The target is a DUF1476 domain-containing protein from Rhodospirillales: MTAFDDREKAFEAKYRLDQEQEFKAKIRRDKLLGLWAAERMGISGDAAKTYALSVVNVEFDATDHDAGHKIARDFIASGVAVDEPAIRHQMAVLLEVAREQIVAEMGKS

The starting design is a 92-residue minibinder: SEYLREVERKVEEMRRVVRSDLDNNDKMRRLREIMREIVNIITRELRRQSPELLRRFKRVLAEAFEEYSSQGPSPELFVGVAQRLLEFARAQ

This is the structural model for those sequences.
Amino acid sequence: MTAFDDREKAFEAKYRLDQEQEFKAKIRRDKLLGLWAAERMGISGDAAKTYALSVVNVEFDATDHDAGHKIARDFIASGVAVDEPAIRHQMAVLLEVAREQIVAEMGKS
Amino acid sequence: SEYLREVERKVEEMRRVVRSDLDNNDKMRRLREIMREIVNIITRELRRQSPELLRRFKRVLAEAFEEYSSQGPSPELFVGVAQRLLEFARAQ
């Protein structure tokens, strides 16, 4: 199937980041995701920044490093309704936003 | 203490990875794995000692990685972050 193979190769070329840039994208996504979640919990200002950093820390949790799991738990603790598909959707959207930002940054210098 | 010596050995392992012949992608993968090990060791011990110490550690960790992200990720900066975490743990 040549059309399928060509589509796969074009996708890889368009969104290909090395491991350094993929890790940067994941950290940035976690920060953006944390700010999104903070807004849903009514947290603003410096407290929202602090919360977003706590989402980044999940990357280094040895047992459960899934940011969506942390946000779901924090929503429950804050009395916010948990919508797991909505959280997963935001994770995907914000990862692409983060990748686009990093690609744009690579074009500078 | 014994957990600090284990963290010290892990930081030295990170230095060896940075100096190795691995390409940067393999270095980054290995360094992330070692970092998770270091964080797990320290988290486990500080949680046992004091919830306040664990909260302070988590803040140091988050601040270190925010700085790491803004400076452009490289294998060498992982060693710097790990050393910073070890210094925090030693001071307790």
């Amino acid at each position: 199937m040549t059309a399928f193979d060509d589509r796969e190769k074009a996708f890889e070329a368009k969104y290909r980041l090395d491991q350094e840039q993929e890790f940067k994208a994941k950290i940035r996504r976690d920060k953006l995701l944390g700010l999104w979640a903070a807004e849903r919990m009514g947290i603003s200002g410096d407290a929202a920044k602090t919360y977003a950093l706590s989402v980044v820390n999940v990357e280094f949790d040895a047992t459960d490093h899934d940011a969506g799991h942390k946000i779901a738990r924090d929503f429950i603790a804050s009395g916010v309704a948990v919508d797991e598909p909505a959280i997963r959707h935001q994770m995907a959207v914000l990862l692409e936003v983060a990748r686009e930002q990093i690609v744009a940054e690579m074009g500078k210098s | 203490s014994e957990y600090l010596r284990e963290v010290e050995r892990k930081v030295e392992e990170m230095r060896r990875v940075v100096r190795s012949d691995l390409d940067n992608n393999d270095k980054m993968r290995r360094l992330r794995e070692i970092m998770r090990e270091i964080v797990n060791i320290i988290t486990r011990e500080l949680r046992r000692q004091s919830p306040e110490l664990l909260r302070r550690f988590k803040r140091v960790l988050a601040e270190a990685f925010e700085e790491y992200s803004s400076q452009g990720p490289s294998p060498e900066l992982f060693v710097g972050v790990a050393q910073r975490l070890l210094e925090f743990a030693r001071a307790q």

The site is mostly helical. The target's F23, I27, L53, V56 and F60 form a hydrophobic patch, bordered by polar and charged residues that include Q19, E20, K24, R28, K31, N57 and E59. The binder meets it mainly with helices 2 and 3, along with the following loop and the start of helix 4. All structures and binding outcomes here are computed predictions, not measurements. Each variant is made from and compared with the reference, the best design up to that point.

S74T adds a methyl group to a binder loop residue that only grazes the target's E20. Predicted binding is essentially unchanged, and the starting design remains the reference. Threonine makes the same marginal contact, so the methyl probably has little to rest against.

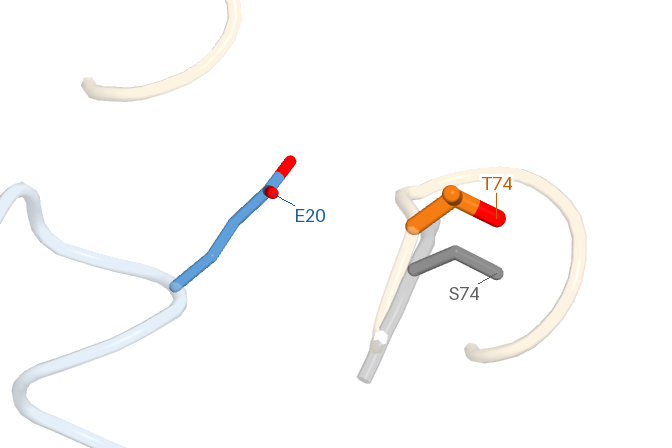
S74T is shown beside the target's E20, with the old side chain in gray, the new one in orange and the target residue in blue. The close-ups each come from a single predicted structure, whose polar contacts are dashed; the description keeps to bonds found in a majority of the models.

N25D and A62L change two binder helices at once. N25, in helix 2, lies against the target's Q19 and hydrogen-bonds to its backbone. The binder's A62, in helix 3, touches target L53 and bonds through its backbone to target N57. This variant is a poorer predicted binder and is set aside. It has no reliable modelled placement, so the cause is uncertain: leucine may crowd the helices, or aspartate may fail to replace asparagine as a hydrogen-bond donor.

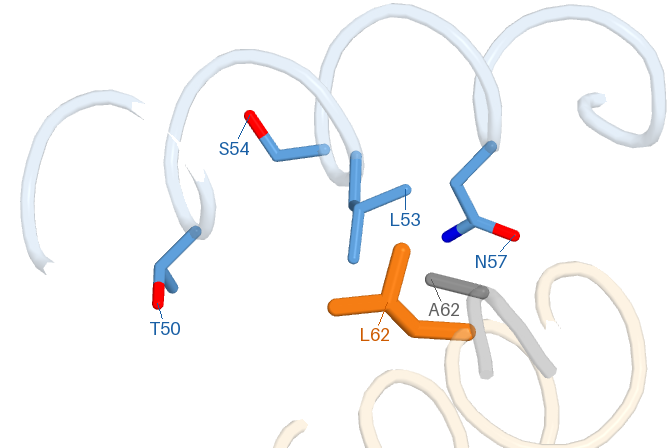
A62L is shown with the target's T50, L53, S54 and N57.

F65R puts a charge in binder helix 3, where phenylalanine contacts the target's F23 and F60. The result is a poorer predicted binder, and F65 stays. The new contacts cannot be assigned with confidence, but burying a charge in the hydrophobic patch is likely to be costly.

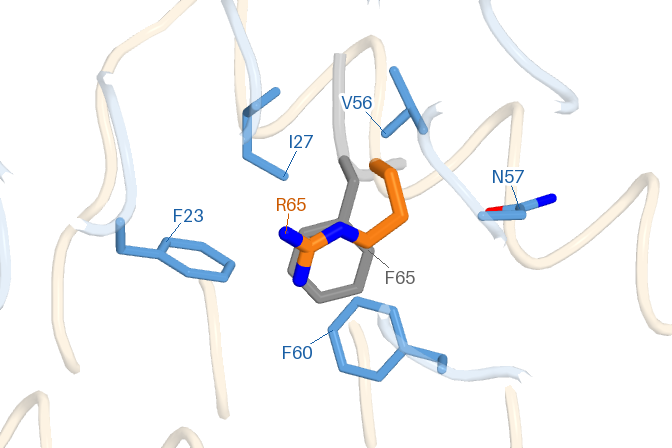
F65R is shown among the target's F23, I27, V56, N57 and F60.

P75L replaces a proline at the start of binder helix 4 that just brushes the target's E20. This is a far better predicted binder and becomes the reference. Leucine itself still hardly reaches E20, so its own contacts do not explain the gain. Elsewhere, binder R32 gains a salt bridge to target E59, though it also nears the like-charged K26. Binder R59 gains a hydrogen bond to target T50, while binder P73 eases off target K24. Removing proline's backbone constraint may let the helices settle differently.

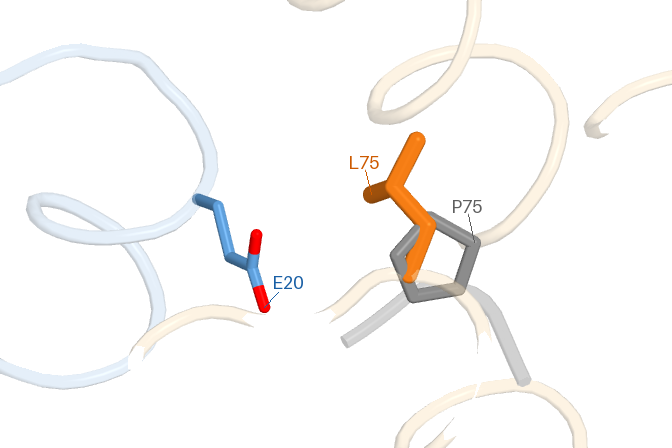
P75L is shown next to the target's E20.

L61Y and E66F bring two aromatic rings into helix 3. Binder L61 rests on the target's N57 and F60, while binder E66 touches target L53 and forms a salt bridge with K31. Together they make a poorer predicted binder, and neither is kept. Tyrosine adds a hydrogen bond to the N57 backbone, but phenylalanine retains only packing against K31. The binder also loses its bridge from R32 to target E59 and its bond from A62 to target N57, suggesting that the added bulk shifts the fit.

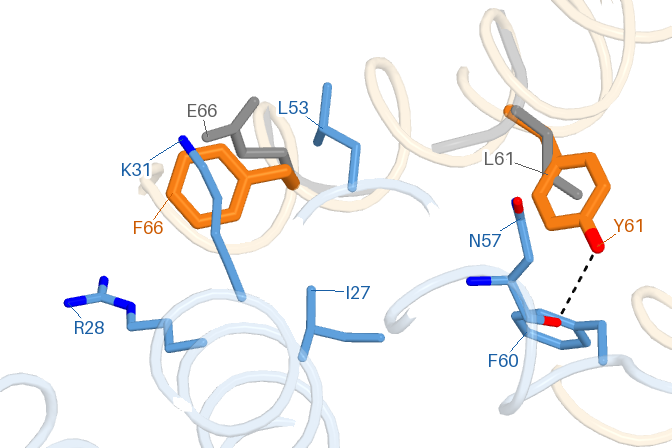
L61Y and E66F are shown with the target's I27, R28, K31, L53, N57 and F60.

E63R reverses the charge of a helix 3 residue at the edge of contact with the target's L53. The variant is neither a better nor a poorer predicted binder, so the reference stands. Arginine is equally peripheral, which probably explains the tolerance, although binder R59 loses its hydrogen bond to target T50.

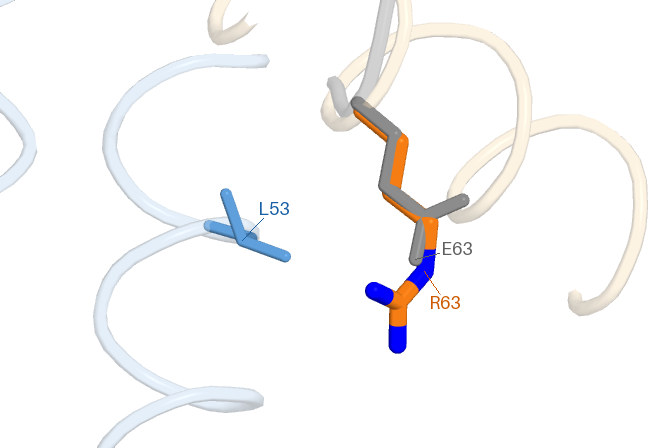
E63R is shown near the target's L53.

S69W and S70W enlarge adjacent serines at the end of binder helix 3. S69 sits against the target's K24 and I27 and bonds through its backbone to R28, which S70 only skims. A far poorer predicted binder results, and both serines stay. The tryptophans do find partners, W69 in target F23, K24 and I27, and W70 in target R28 and E105. However, binder F65 leaves target F23, binder Y68 loses its hydrogen bond to target E20, and binder R32 loses its salt bridge. The rings may prop the interface open.

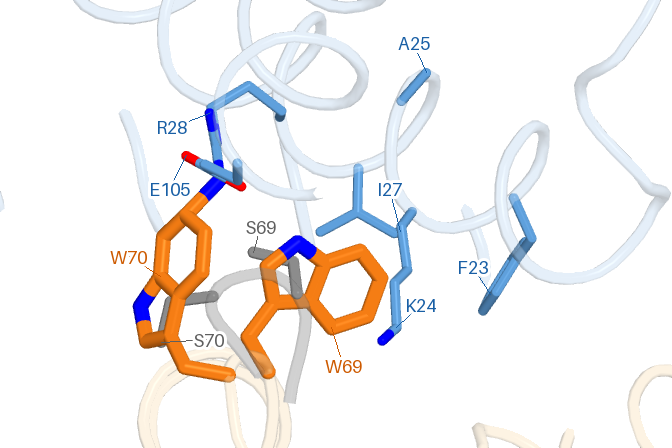
S69W and S70W are shown with the target's F23, K24, I27, R28 and E105.

F65N and E66K alter the middle of helix 3, where binder F65 covers the target's F23, I27 and F60 and binder E66 pairs with target K31. The variant is a far poorer predicted binder and is dropped. No dependable bound arrangement emerges. Lost hydrophobic packing and repulsion from K31 are both plausible causes, and cannot be separated here.

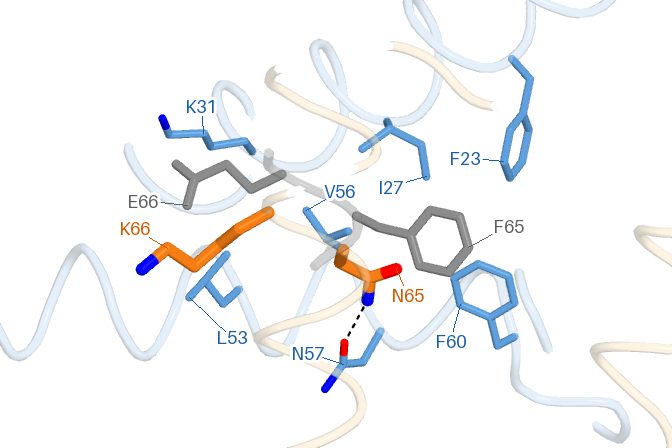
F65N and E66K are shown with target residues including F23, I27, K31 and F60.

R36H is paired with Y68D. Binder R36, in helix 2, lies on the target's F60 and H65 and hydrogen-bonds to H65 and the E59 backbone. Binder Y68, in helix 3, spans target E20, F23 and K24, with hydrogen bonds to E20 and K24. The pair gives a far poorer predicted binder and is not carried forward. Histidine preserves most of arginine's contacts, whereas aspartate makes no stable contact, and the binder's N25, R32 and L61 each lose an interaction. Y68D looks the likelier cause, since it removes a ring and puts a negative charge near E20.

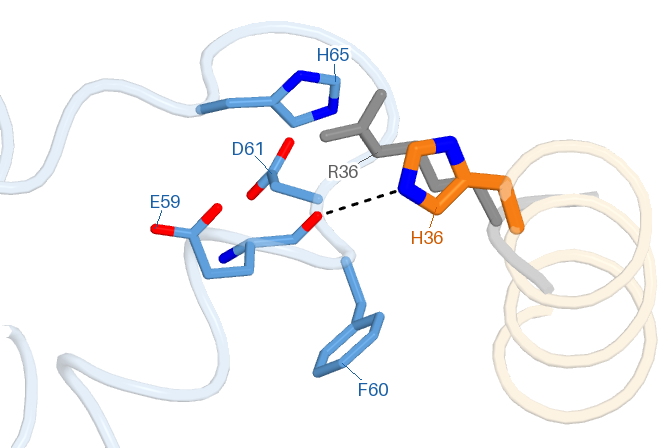
R36H is shown with the target's E59, F60, D61 and H65.

A62G removes the binder methyl group that touches the target's L53. This variant is a better predicted binder and becomes the reference, now carrying P75L and A62G. Glycine gives up that packing but keeps the backbone bond to target N57. New salt bridges join binder R36 to target E59 and binder R59 to target D46, although R59 also approaches the like-charged K49. A closer approach of helix 3 would fit both this result and the poorer prediction for the variant containing A62L.

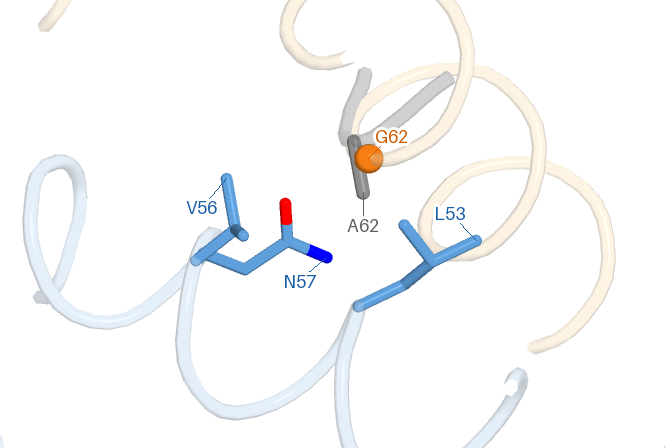
A62G is shown opposite the target's L53, V56 and N57.

Y68T shortens the binder tyrosine that now lies across the target's E20, F23, K24 and I27 and hydrogen-bonds to E20. On its own, this substitution makes a far poorer predicted binder, so Y68 is retained. Threonine scarcely reaches K24, and binder R59 loses its contacts with target D46 and L53. As with aspartate, a short side chain apparently cannot replace the ring's packing and the hydroxyl's reach.

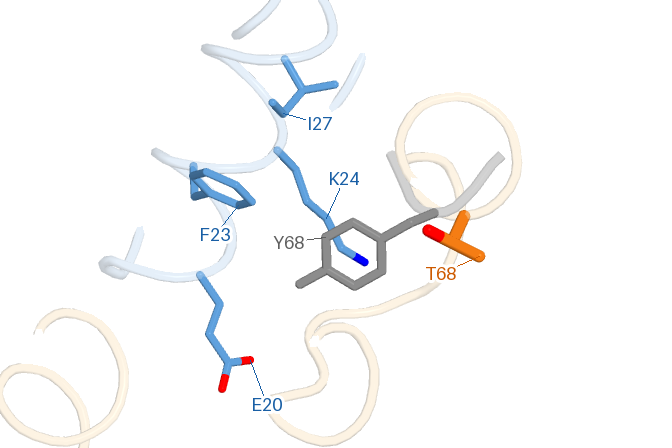
Y68T is shown with the target's E20, F23, K24 and I27.

R32K and F65L change two binder residues that touch the target's F23. R32 also bridges to target E59, and F65 also contacts target I27 and F60. The variant is a comparable predicted binder, leaving the reference in place. Lysine keeps the F23 contact but not the bridge, while leucine trades F23 for target V56. Position 65 seems to accept an aliphatic side chain, though opposing effects could be cancelling.

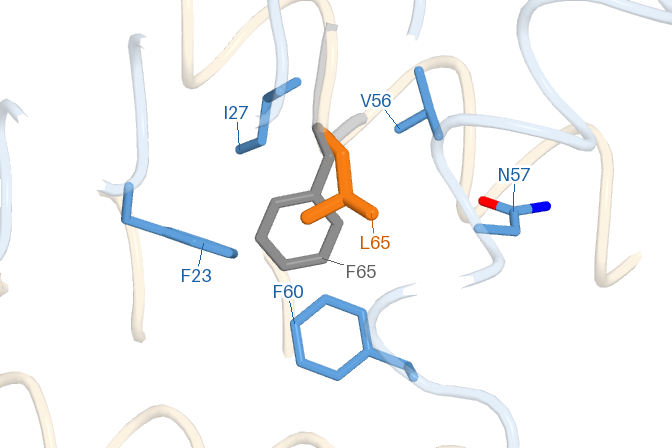
F65L is shown among the target's F23, I27, V56, N57 and F60.

S69H places a ring where the binder's serine touches target I27 and bonds through its backbone to target R28. It yields a far poorer predicted binder and is set aside. Histidine hydrogen-bonds to the target's K24 and R28, but the binder's R36 and R59 lose their salt bridges. As in the tryptophan variant, bulk here seems to gain local contacts at the expense of the wider fit.

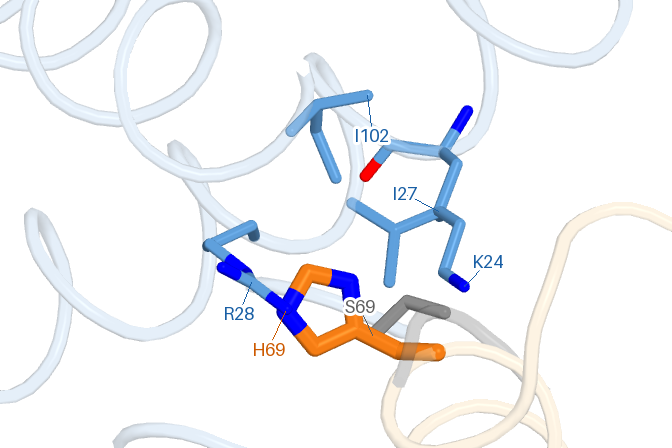
S69H is shown with the target's K24, I27, R28 and I102.

R59K and E66D shorten two helix 3 side chains without changing their charges. Binder R59 contacts the target's D46, T50 and L53, and binder E66 bridges to target K31 and K49. Predicted binding stays about level, and the reference is unchanged. Lysine has no lasting contact, aspartate keeps the bridge to K31 but not K49, and binder R36 loses its bridge to target E59. These charge pairs probably contribute little overall.

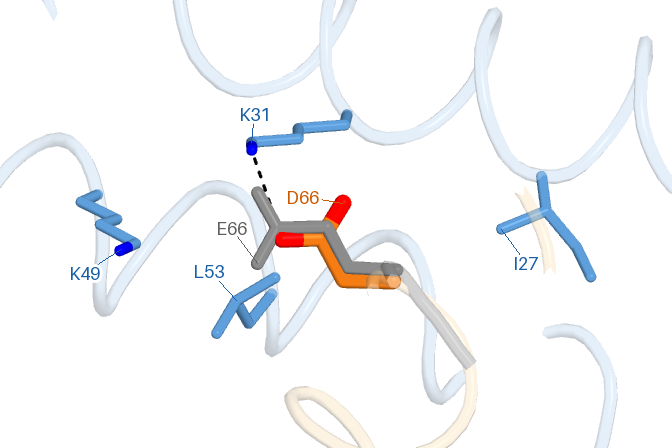
E66D is shown with the target's I27, K31, K49 and L53.

P73V replaces a binder loop proline in glancing contact with the target's E20, Q21 and K24. The outcome is a similar predicted binder, so proline stays. Valine settles against E20 and Q21, but hydrophobic contact with this polar rim may be worth little.

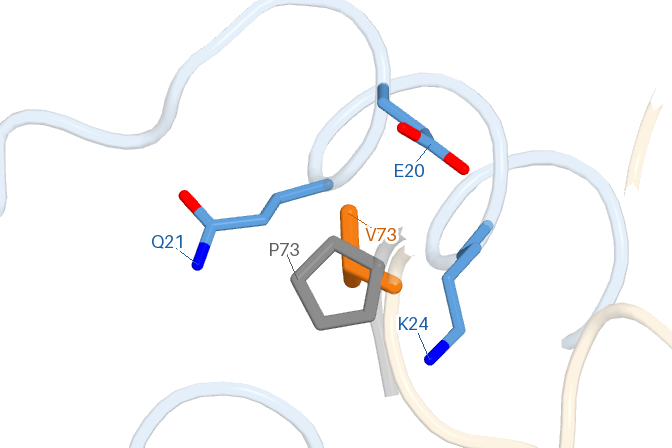
P73V is shown beside the target's E20, Q21 and K24.

F65L is combined with E66V. In the reference, binder F65 contacts the target's F23, I27 and F60, and binder E66 touches target L53 and bridges to K31 and K49. This variant is a better predicted binder and becomes the reference. Leucine nestles against target I27, V56 and F60, valine leans on K31 without a salt bridge, and binder R36 gains a hydrogen bond to target H65. Compact nonpolar side chains may suit the patch and the hydrocarbon stem of K31. Neither substitution is tested alone, so the gain belongs to the pair.

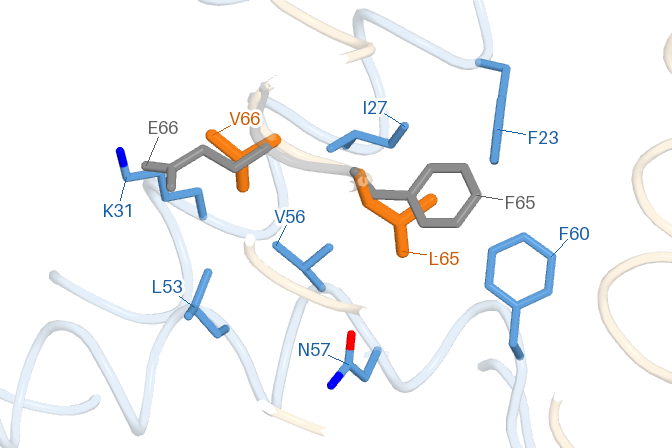
F65L and E66V are shown with target residues including I27, K31, V56 and F60.

The best design overall carries A62G, F65L, E66V and P75L, and is a far better predicted binder than the start, with a confidently modelled interface: SEYLREVERKVEEMRRVVRSDLDNNDKMRRLREIMREIVNIITRELRRQSPELLRRFKRVLGEALVEYSSQGPSLELFVGVAQRLLEFARAQ

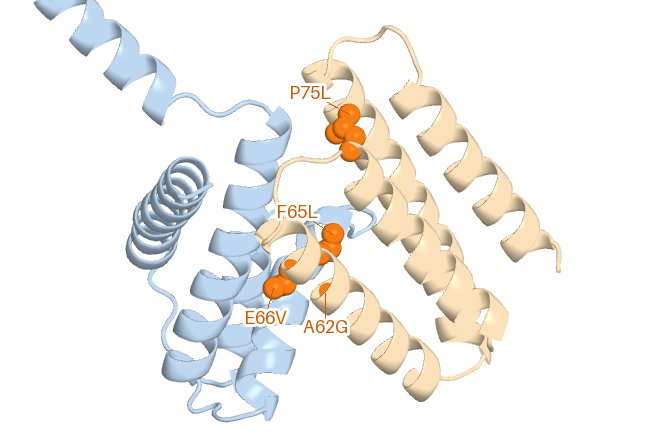
The final complex shows the target in pale blue and the binder in pale orange, with side chains that differ from the start as orange spheres.

The predictions favor a binder that covers the target's hydrophobic patch with a closely seated helix 3. On that helix, they favor a hydrophobic residue at 65, tyrosine at 68, and small residues at 62 and 69, where glycine and serine fare best. Leucine at 65 with valine at 66 is the best pairing tried, and leucine is preferred to proline at binder position 75. The binder's M28, R32, M35, R36, V39 and F78 complete the modelled cover over target F23 and F60, although none is varied alone.

Binder positions 63, 73 and 74 tolerate the substitutions tried, and several salt bridges at the rim appear dispensable. The predictions argue against polar or charged residues at 65, short side chains at 68 and rings at 69. On the weaker evidence of paired substitutions, they also disfavor added bulk at 61, 62, 66 and 70, even where it creates new contacts.